# Stepwise mutation of a nanobody against a Pseudomonas otitidis protein

The starting design was a 124-residue nanobody with no confidently modelled position on its target, a nucleotide excision repair protein from Pseudomonas otitidis (possibly one domain of it). All structures and outcomes described here were computed, and none was measured.

Target sequence: MAPDIPQDEDERWEWVKYQLRTRGHSLAEVARRLGVSSAAVKNAKRQPYPRVERAIAALLELAPAQLWPERRHPTLGTTGPSTASNVRTTVASDEED

Starting nanobody: QVQLVESGGGLVQAGDSLTLSCAASGRTSLIINMGWFRQHPGKEREFVASISWSSGSTYYADSVKGRFTISRDDVKNMVYLQMNSLKPEDTAVYYCAASVVGYLNEGYYDENYWGQGTQVTVSS

This is the structural model for those sequences.
Amino acid sequence: MAPDIPQDEDERWEWVKYQLRTRGHSLAEVARRLGVSSAAVKNAKRQPYPRVERAIAALLELAPAQLWPERRHPTLGTTGPSTASNVRTTVASDEED
Amino acid sequence: QVQLVESGGGLVQAGDSLTLSCAASGRTSLIINMGWFRQHPGKEREFVASISWSSGSTYYADSVKGRFTISRDDVKNMVYLQMNSLKPEDTAVYYCAASVVGYLNEGYYDENYWGQGTQVTVSS
């Protein structure tokens, strides 16, 4: 099921925080899992940050493109909702599409 | 930290079945996804199958769909790969993988936890 995600950046960020909380997670937990500061995680609110985007999306069981459709997303072989059928032999390409 | 230990590999004949097991220990409550990769000689690891820890959703590489089944036991922190109708092309070292930060197979292998690997050899 595709959730009704707010498109406004501020509303979307609050929605993300709420959804994480209802699942027993938080942005502070995302920061701890990634080994970065809470301030660094907050940068994903307004600017592309693929590492944080992937971590949030995975905790919410969404594709990063569902949360941030206006941002570029790597077309790596993944096991998430948007890329789950194939494995590529391409090395990590979180730089660009 | 999460530690992963595979078992169940071995030598079998084409057409046989084999079940791989992976036991997770350590901070297993952090796991979001677990699964299997395999590595053929001289090649990079390739994705085989994964299972989401919260939803139980499963994902498979095209080359194994219909033949392999991934499953889990939440209580024992175990993941299983049932491999049916094995072919010589399935010969590889099979690795258990877990992620605490994302989906498996996003090209961020350094962020995955890995087992030591178990050899599966399928003779014709």

Numbering is sequential along each chain, and residues belong to the nanobody unless assigned to the target. Each step was compared with the parent sequence, the best design up to that point.

## Step 1: Met105

Methionine in place of Asn105, in CDR3, probably cost affinity, according to the prediction. A polar amide became a flexible hydrophobic side chain, but neither version had a reliable pose from which to explain the loss.

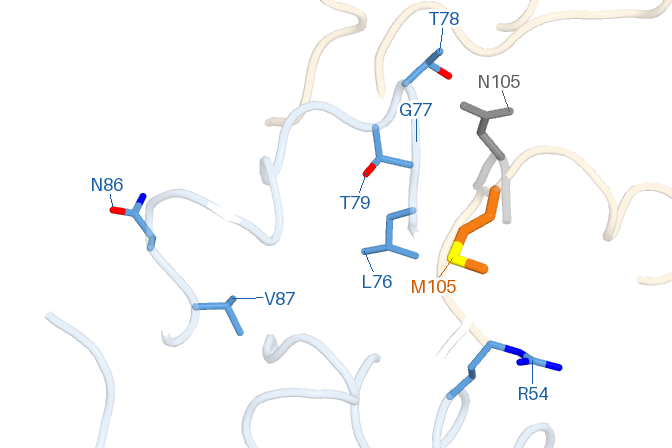
Methionine in place of Asn105 near target Arg54, Leu76 and Val87, with the old side chain gray, the new one orange and target residues blue. These views use one predicted model apiece and draw its polar contacts as dashes; the text counts only contacts that most of the models share.

## Step 2: Val59

Engineered into CDR2, valine in place of Tyr59 preserved predicted binding. The nanobody remained without a settled position after losing the aromatic ring, and the parent sequence was kept.

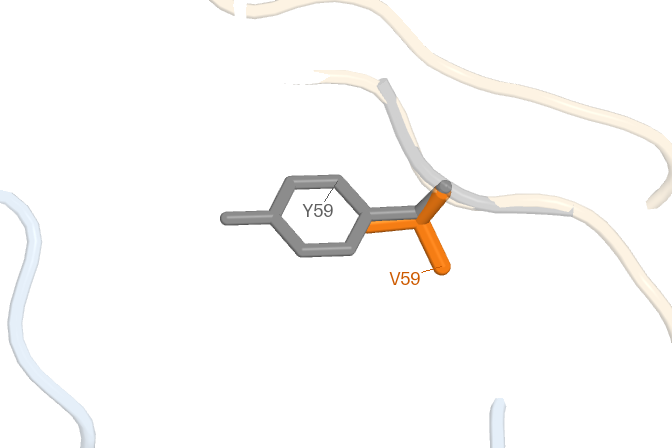
Valine in place of Tyr59, with the old binder laid onto the new pose and no target residue close enough to draw.

## Step 3: Pro102

Proline in place of Gly102 was predicted to be detrimental to binding. Proline restricts the backbone far more than glycine and may have constrained CDR3, although no dependable contacts supported this.

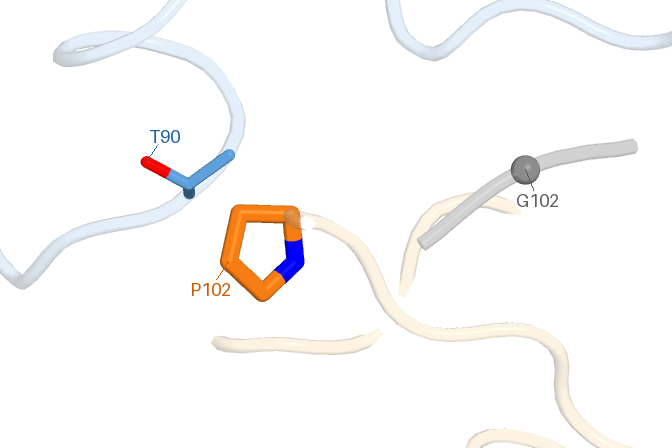
Proline in place of Gly102 near target Thr90, with the old binder laid onto the new pose.

## Step 4: Thr29, Lys100 and Val103

With threonine in place of Ser29, lysine in place of Val100 and valine in place of Tyr103, the modelled nanobody underperformed the parent sequence. The mutations enlarged a CDR1 side chain and, in CDR3, added a positive charge and removed a ring. The pose stayed uncertain, and their effects could not be separated.

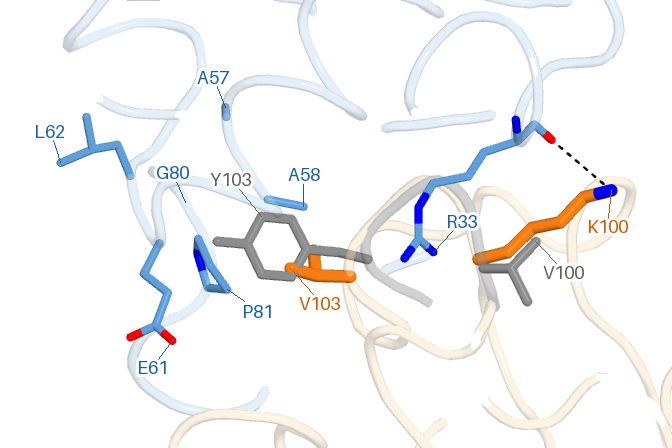
Valine in place of Tyr103 and lysine in place of Val100, with target Arg33, Ala58 and Leu62.

## Step 5: Ser30, Gln33 and Asp106

Serine in place of Leu30, glutamine in place of Asn33 and aspartate in place of Glu106 brought a large predicted gain in affinity, and all were carried forward. A defined pose emerged. In CDR1, the Ser30 backbone hydrogen-bonded to target Arg33, while Gln33 made no consistent contact. In CDR3, Asp106 lay against target Arg54 and formed a salt bridge with it. Aspartate holds its charge closer to the backbone than glutamate, which may have suited this arginine, but the step isolated no single mutation.

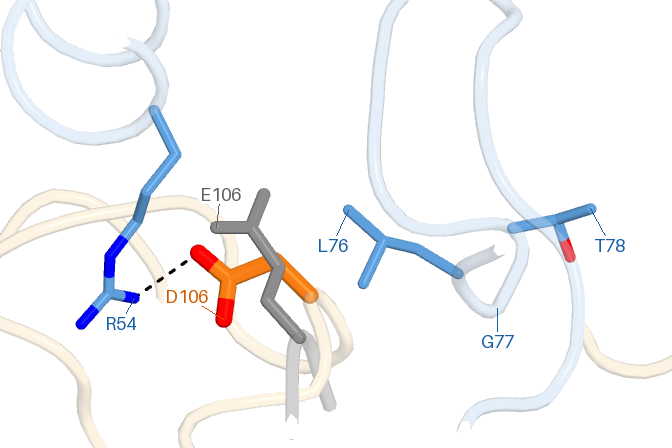
Aspartate in place of Glu106, with target Arg54 and Leu76.

## Step 6: Ala33, Ser100 and Asn109

Together, alanine in place of Gln33, serine in place of Val100 and asparagine in place of Tyr109 greatly loosened predicted binding. The defined pose was lost. Previously, Gln33 had no persistent partner, the Val100 backbone bonded to target Arg33, and Tyr109 only grazed target Val87. These sparse contacts did not explain so large a loss.

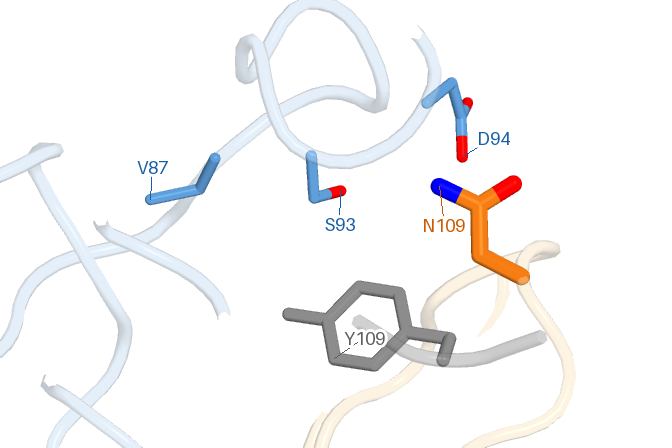
Asparagine in place of Tyr109 near target Val87, with the variant laid onto the earlier pose.

## Step 7: Arg30, Asn54 and Phe103

Arginine in place of Ser30, asparagine in place of Ser54 and phenylalanine in place of Tyr103 were jointly predicted to impair binding. The nanobody adopted a different pose. Arg30 kept the backbone bond to target Arg33 and added a hydrogen bond to the target's Arg32 backbone. In CDR2, Asn54 lost the serine's hydrogen bond to target Glu61 and merely brushed target His25.

Tyr103 had rested on target Ala58, Leu62, Gly80 and Pro81 and hydrogen-bonded to the Leu62 backbone. Phenylalanine, which lacks the hydroxyl, made no such bond and rested on target Ala58 and Glu61. Either lost bond may have mattered.

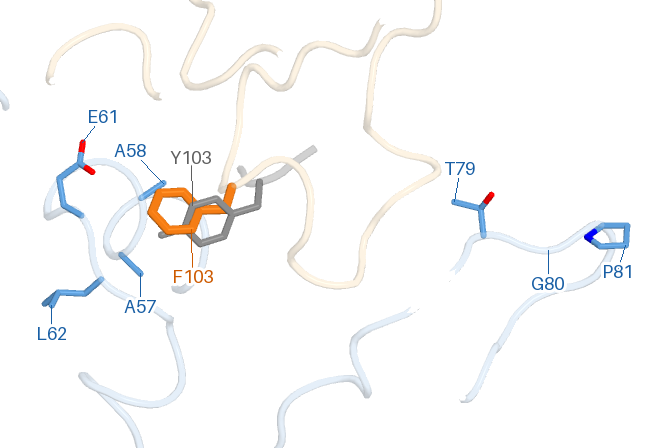
Phenylalanine in place of Tyr103, with target Ala58, Glu61, Leu62 and Pro81.

## Step 8: Ala55, Phe59 and Trp103

With alanine in place of Ser55, phenylalanine in place of Tyr59 and tryptophan in place of Tyr103, predicted binding fell far below that of the parent sequence. Position 55 still skimmed target Glu61, but Phe59 lost the tyrosine's contact with target Gly80. Trp103 bonded to the target's Leu62 backbone yet packed only against target Ala58. The pose shifted, ending the packing of Val101 on target Arg33 and of Tyr108 on target Arg51. The larger ring may have fitted poorly, though the CDR2 mutations could also have contributed.

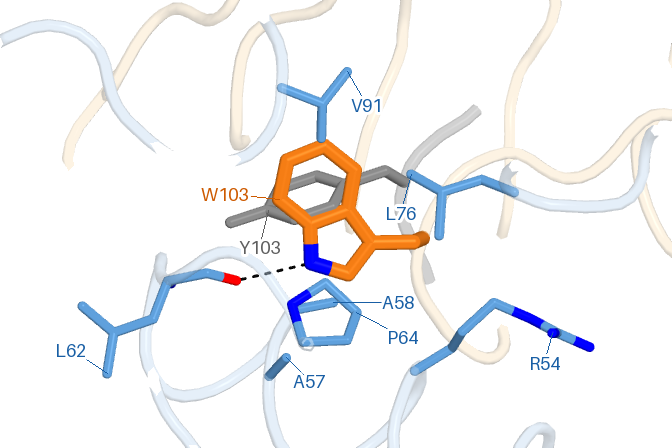
Tryptophan in place of Tyr103, with target Arg54, Ala58 and Leu62.

## Step 9: Gly108

Glycine in place of Tyr108, in CDR3, caused a large predicted loss of affinity. The tyrosine had lain against target Arg51 and Arg54 and hydrogen-bonded to the Arg51 backbone. Without it no reliable pose remained, suggesting that it anchored the loop. Aromatic rings pack well against arginine side chains.

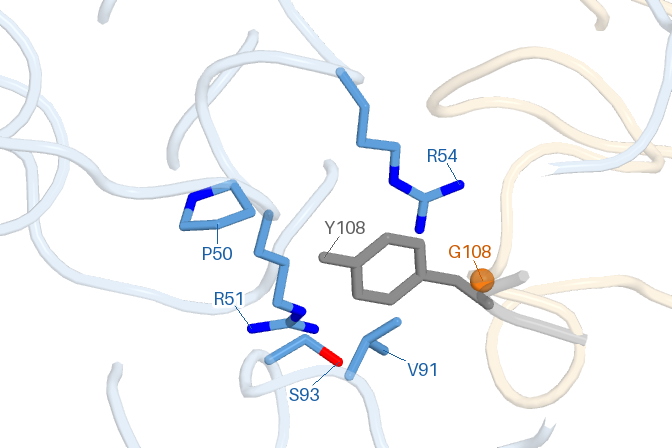
Glycine in place of Tyr108 near target Arg51 and Arg54, with the variant laid onto the earlier pose.

## Step 10: Ser100

Introduced alone, serine in place of Val100 tightened predicted binding and joined the parent sequence. The pose shifted, but both residues bonded to target Arg33 through their backbone, so this contact did not explain the gain. The loss in step 6 therefore probably arose from the other mutations or from the combination.

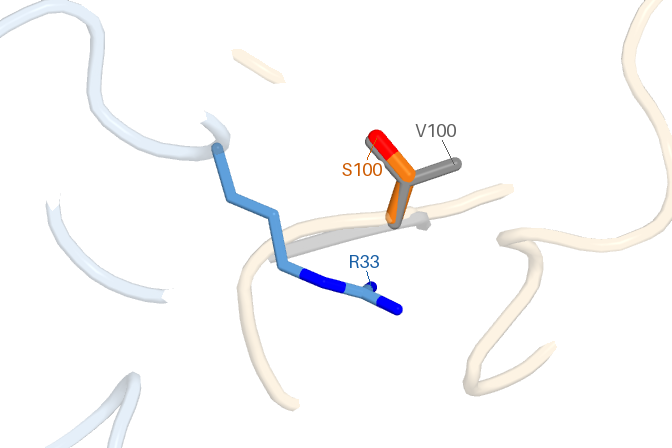
Serine in place of Val100, with target Arg33.

## Step 11: Arg108

Arginine in place of Tyr108 was predicted to be strongly detrimental. The tyrosine had contacted target Arg51, Arg54 and, in this parent sequence, Leu76. Arg108 touched only target Arg54, bringing like charges together, and lacked the bond to the target's Arg51 backbone. As the pose shifted, Glu111 lost its salt bridge to target Arg54. Repulsion probably compounded the loss of the ring.

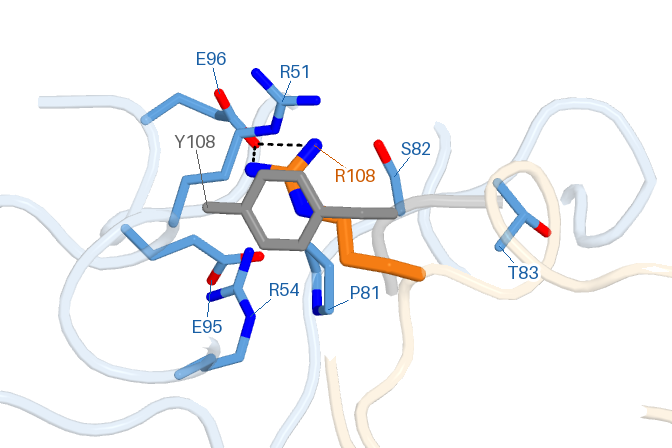
Arginine in place of Tyr108, with target Arg51 and Arg54.

## Step 12: Val32

With valine in place of Ile32, in CDR1, the nanobody was expected to bind less well than the parent sequence. Isoleucine had covered target Ala58 and Leu59, whereas valine, one carbon smaller, reached only the alanine. Val101 gained contact with target Ala55 in the shifted pose, which apparently did not compensate.

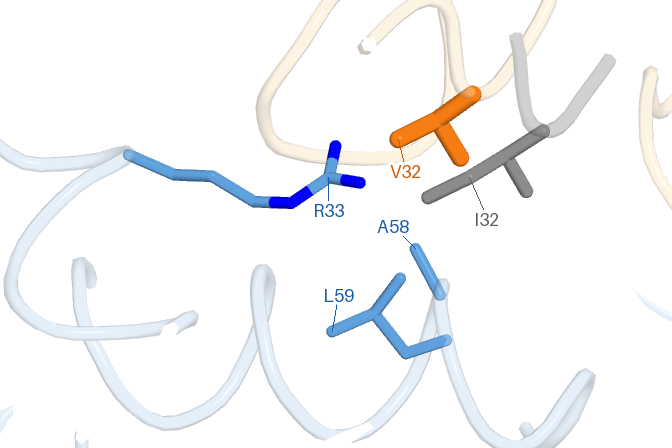
Valine in place of Ile32, with target Arg33, Ala58 and Leu59.

## Step 13: Glu106, Leu107 and Asp111

Glutamate in place of Asp106, leucine in place of Gly107 and aspartate in place of Glu111 produced a steep drop in predicted affinity. The model no longer placed the nanobody with confidence. Asp106 had paired with target Arg54, and Glu111 with target Arg51 and Arg54, while Gly107 had no regular partner. Charge was conserved, so altered reach or lost loop flexibility may have been responsible.

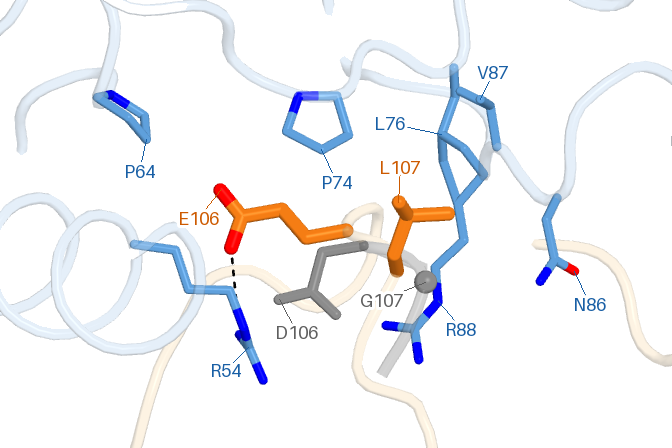
Glutamate in place of Asp106 and leucine in place of Gly107, with target Arg54, Leu76 and Val87.

## Step 14: Lys108

Lysine in place of Tyr108 markedly loosened predicted binding. It retained only the tyrosine's contact with target Arg54. In the shifted pose, Ile32 gained contact with target Arg33, but target Arg54 lost its packing with Asp106 and its salt bridge with Glu111. Since uncharged glycine also fared badly here, the missing tyrosine was the likely common cause.

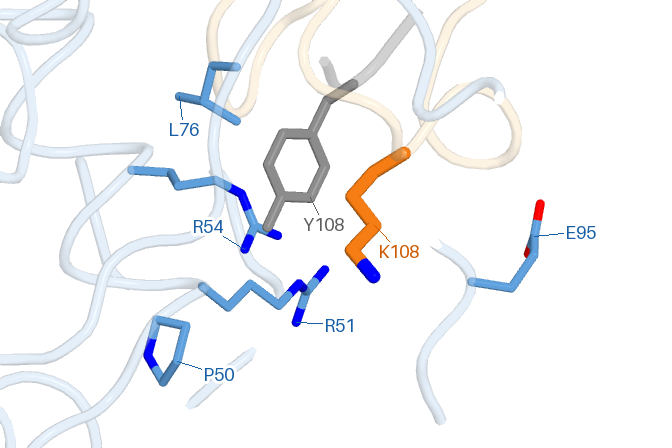
Lysine in place of Tyr108, with target Arg51, Arg54 and Leu76.

## Step 15: Asn100, Asp103 and Ile109

Asparagine in place of Ser100, aspartate in place of Tyr103 and isoleucine in place of Tyr109 were predicted to harm binding severely. Position 100 kept its backbone bond to target Arg33, and position 109 had no lasting contact before or after. Asp103 bonded through its backbone to target Arg54 but gave up the tyrosine's contacts with target Ala58, Leu62 and Pro81. The pose shifted, detaching Tyr108 from target Arg51 and breaking the Glu111 salt bridge to target Arg54. A carboxylate plausibly suited the nonpolar patch poorly, though it was not tested alone.

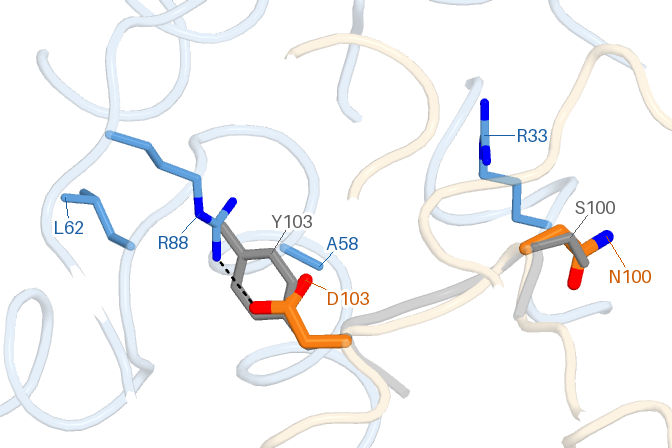
Aspartate in place of Tyr103 and asparagine in place of Ser100, with target Arg33, Ala58 and Leu62 and the old binder laid onto the new pose.

## Step 16: Glu106

With only glutamate in place of Asp106, the modelled nanobody fell far short of the parent sequence. Aspartate had packed and paired with target Arg54, whereas the longer acid left no dependable pose. This reversion suggested that Asp106 was important to the gain in step 5, and that Glu106 could have sufficed for the loss in step 13.

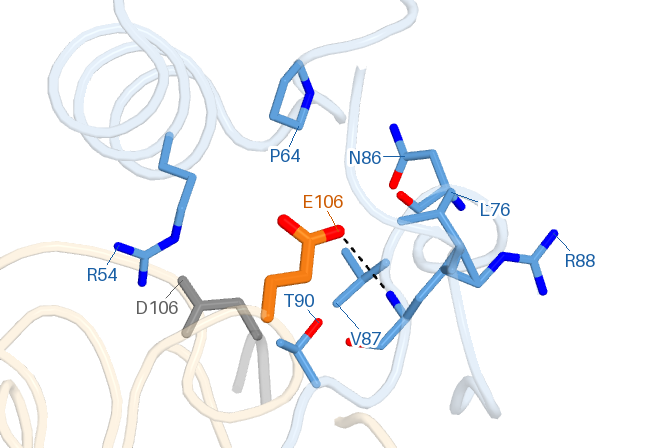
Glutamate in place of Asp106, with target Arg54, Leu76 and Val87.

## The final design and the target's preferences

The best design came from step 10 and carried Ser30, Gln33, Ser100 and Asp106. It was predicted to bind far better than the starting nanobody, with a moderately confident interface.

Final nanobody: QVQLVESGGGLVQAGDSLTLSCAASGRTSSIIQMGWFRQHPGKEREFVASISWSSGSTYYADSVKGRFTISRDDVKNMVYLQMNSLKPEDTAVYYCAASSVGYLNDGYYDENYWGQGTQVTVSS

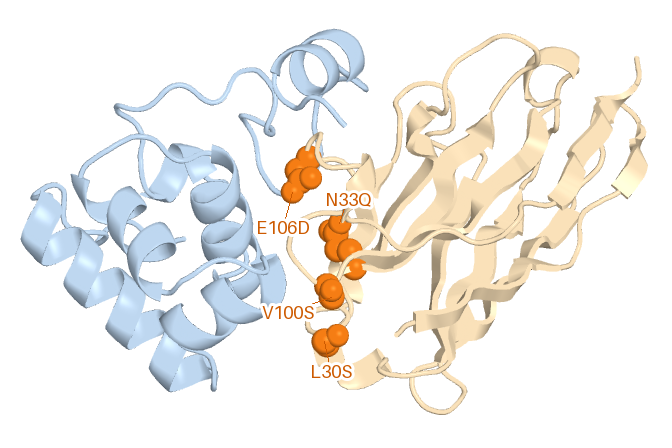
The final complex, with the target pale blue, the nanobody pale orange and side chains that differ from the start as orange spheres.

The predictions favored acidic and aromatic side chains around the target's helical Arg51 and Arg54: a short acid at position 106, tyrosine at 108, and Glu111 bridging both arginines. The target's nonpolar Ala58, Leu59 and Leu62 were met by Ile32 and Tyr103, although position 103 was only ever changed alongside others. Val101 lay against target Arg33, Leu34 and Arg54. Ser30 and Ser100 held target Arg33 through their backbones, with serine preferred over valine at 100. In CDR2, Ser54 and Ser55 hydrogen-bonded to target Glu61, and Tyr59 rested on target Pro81.

The predictions argued against lengthening the acid at 106, shortening Ile32, or replacing Tyr108 with glycine or a positively charged residue.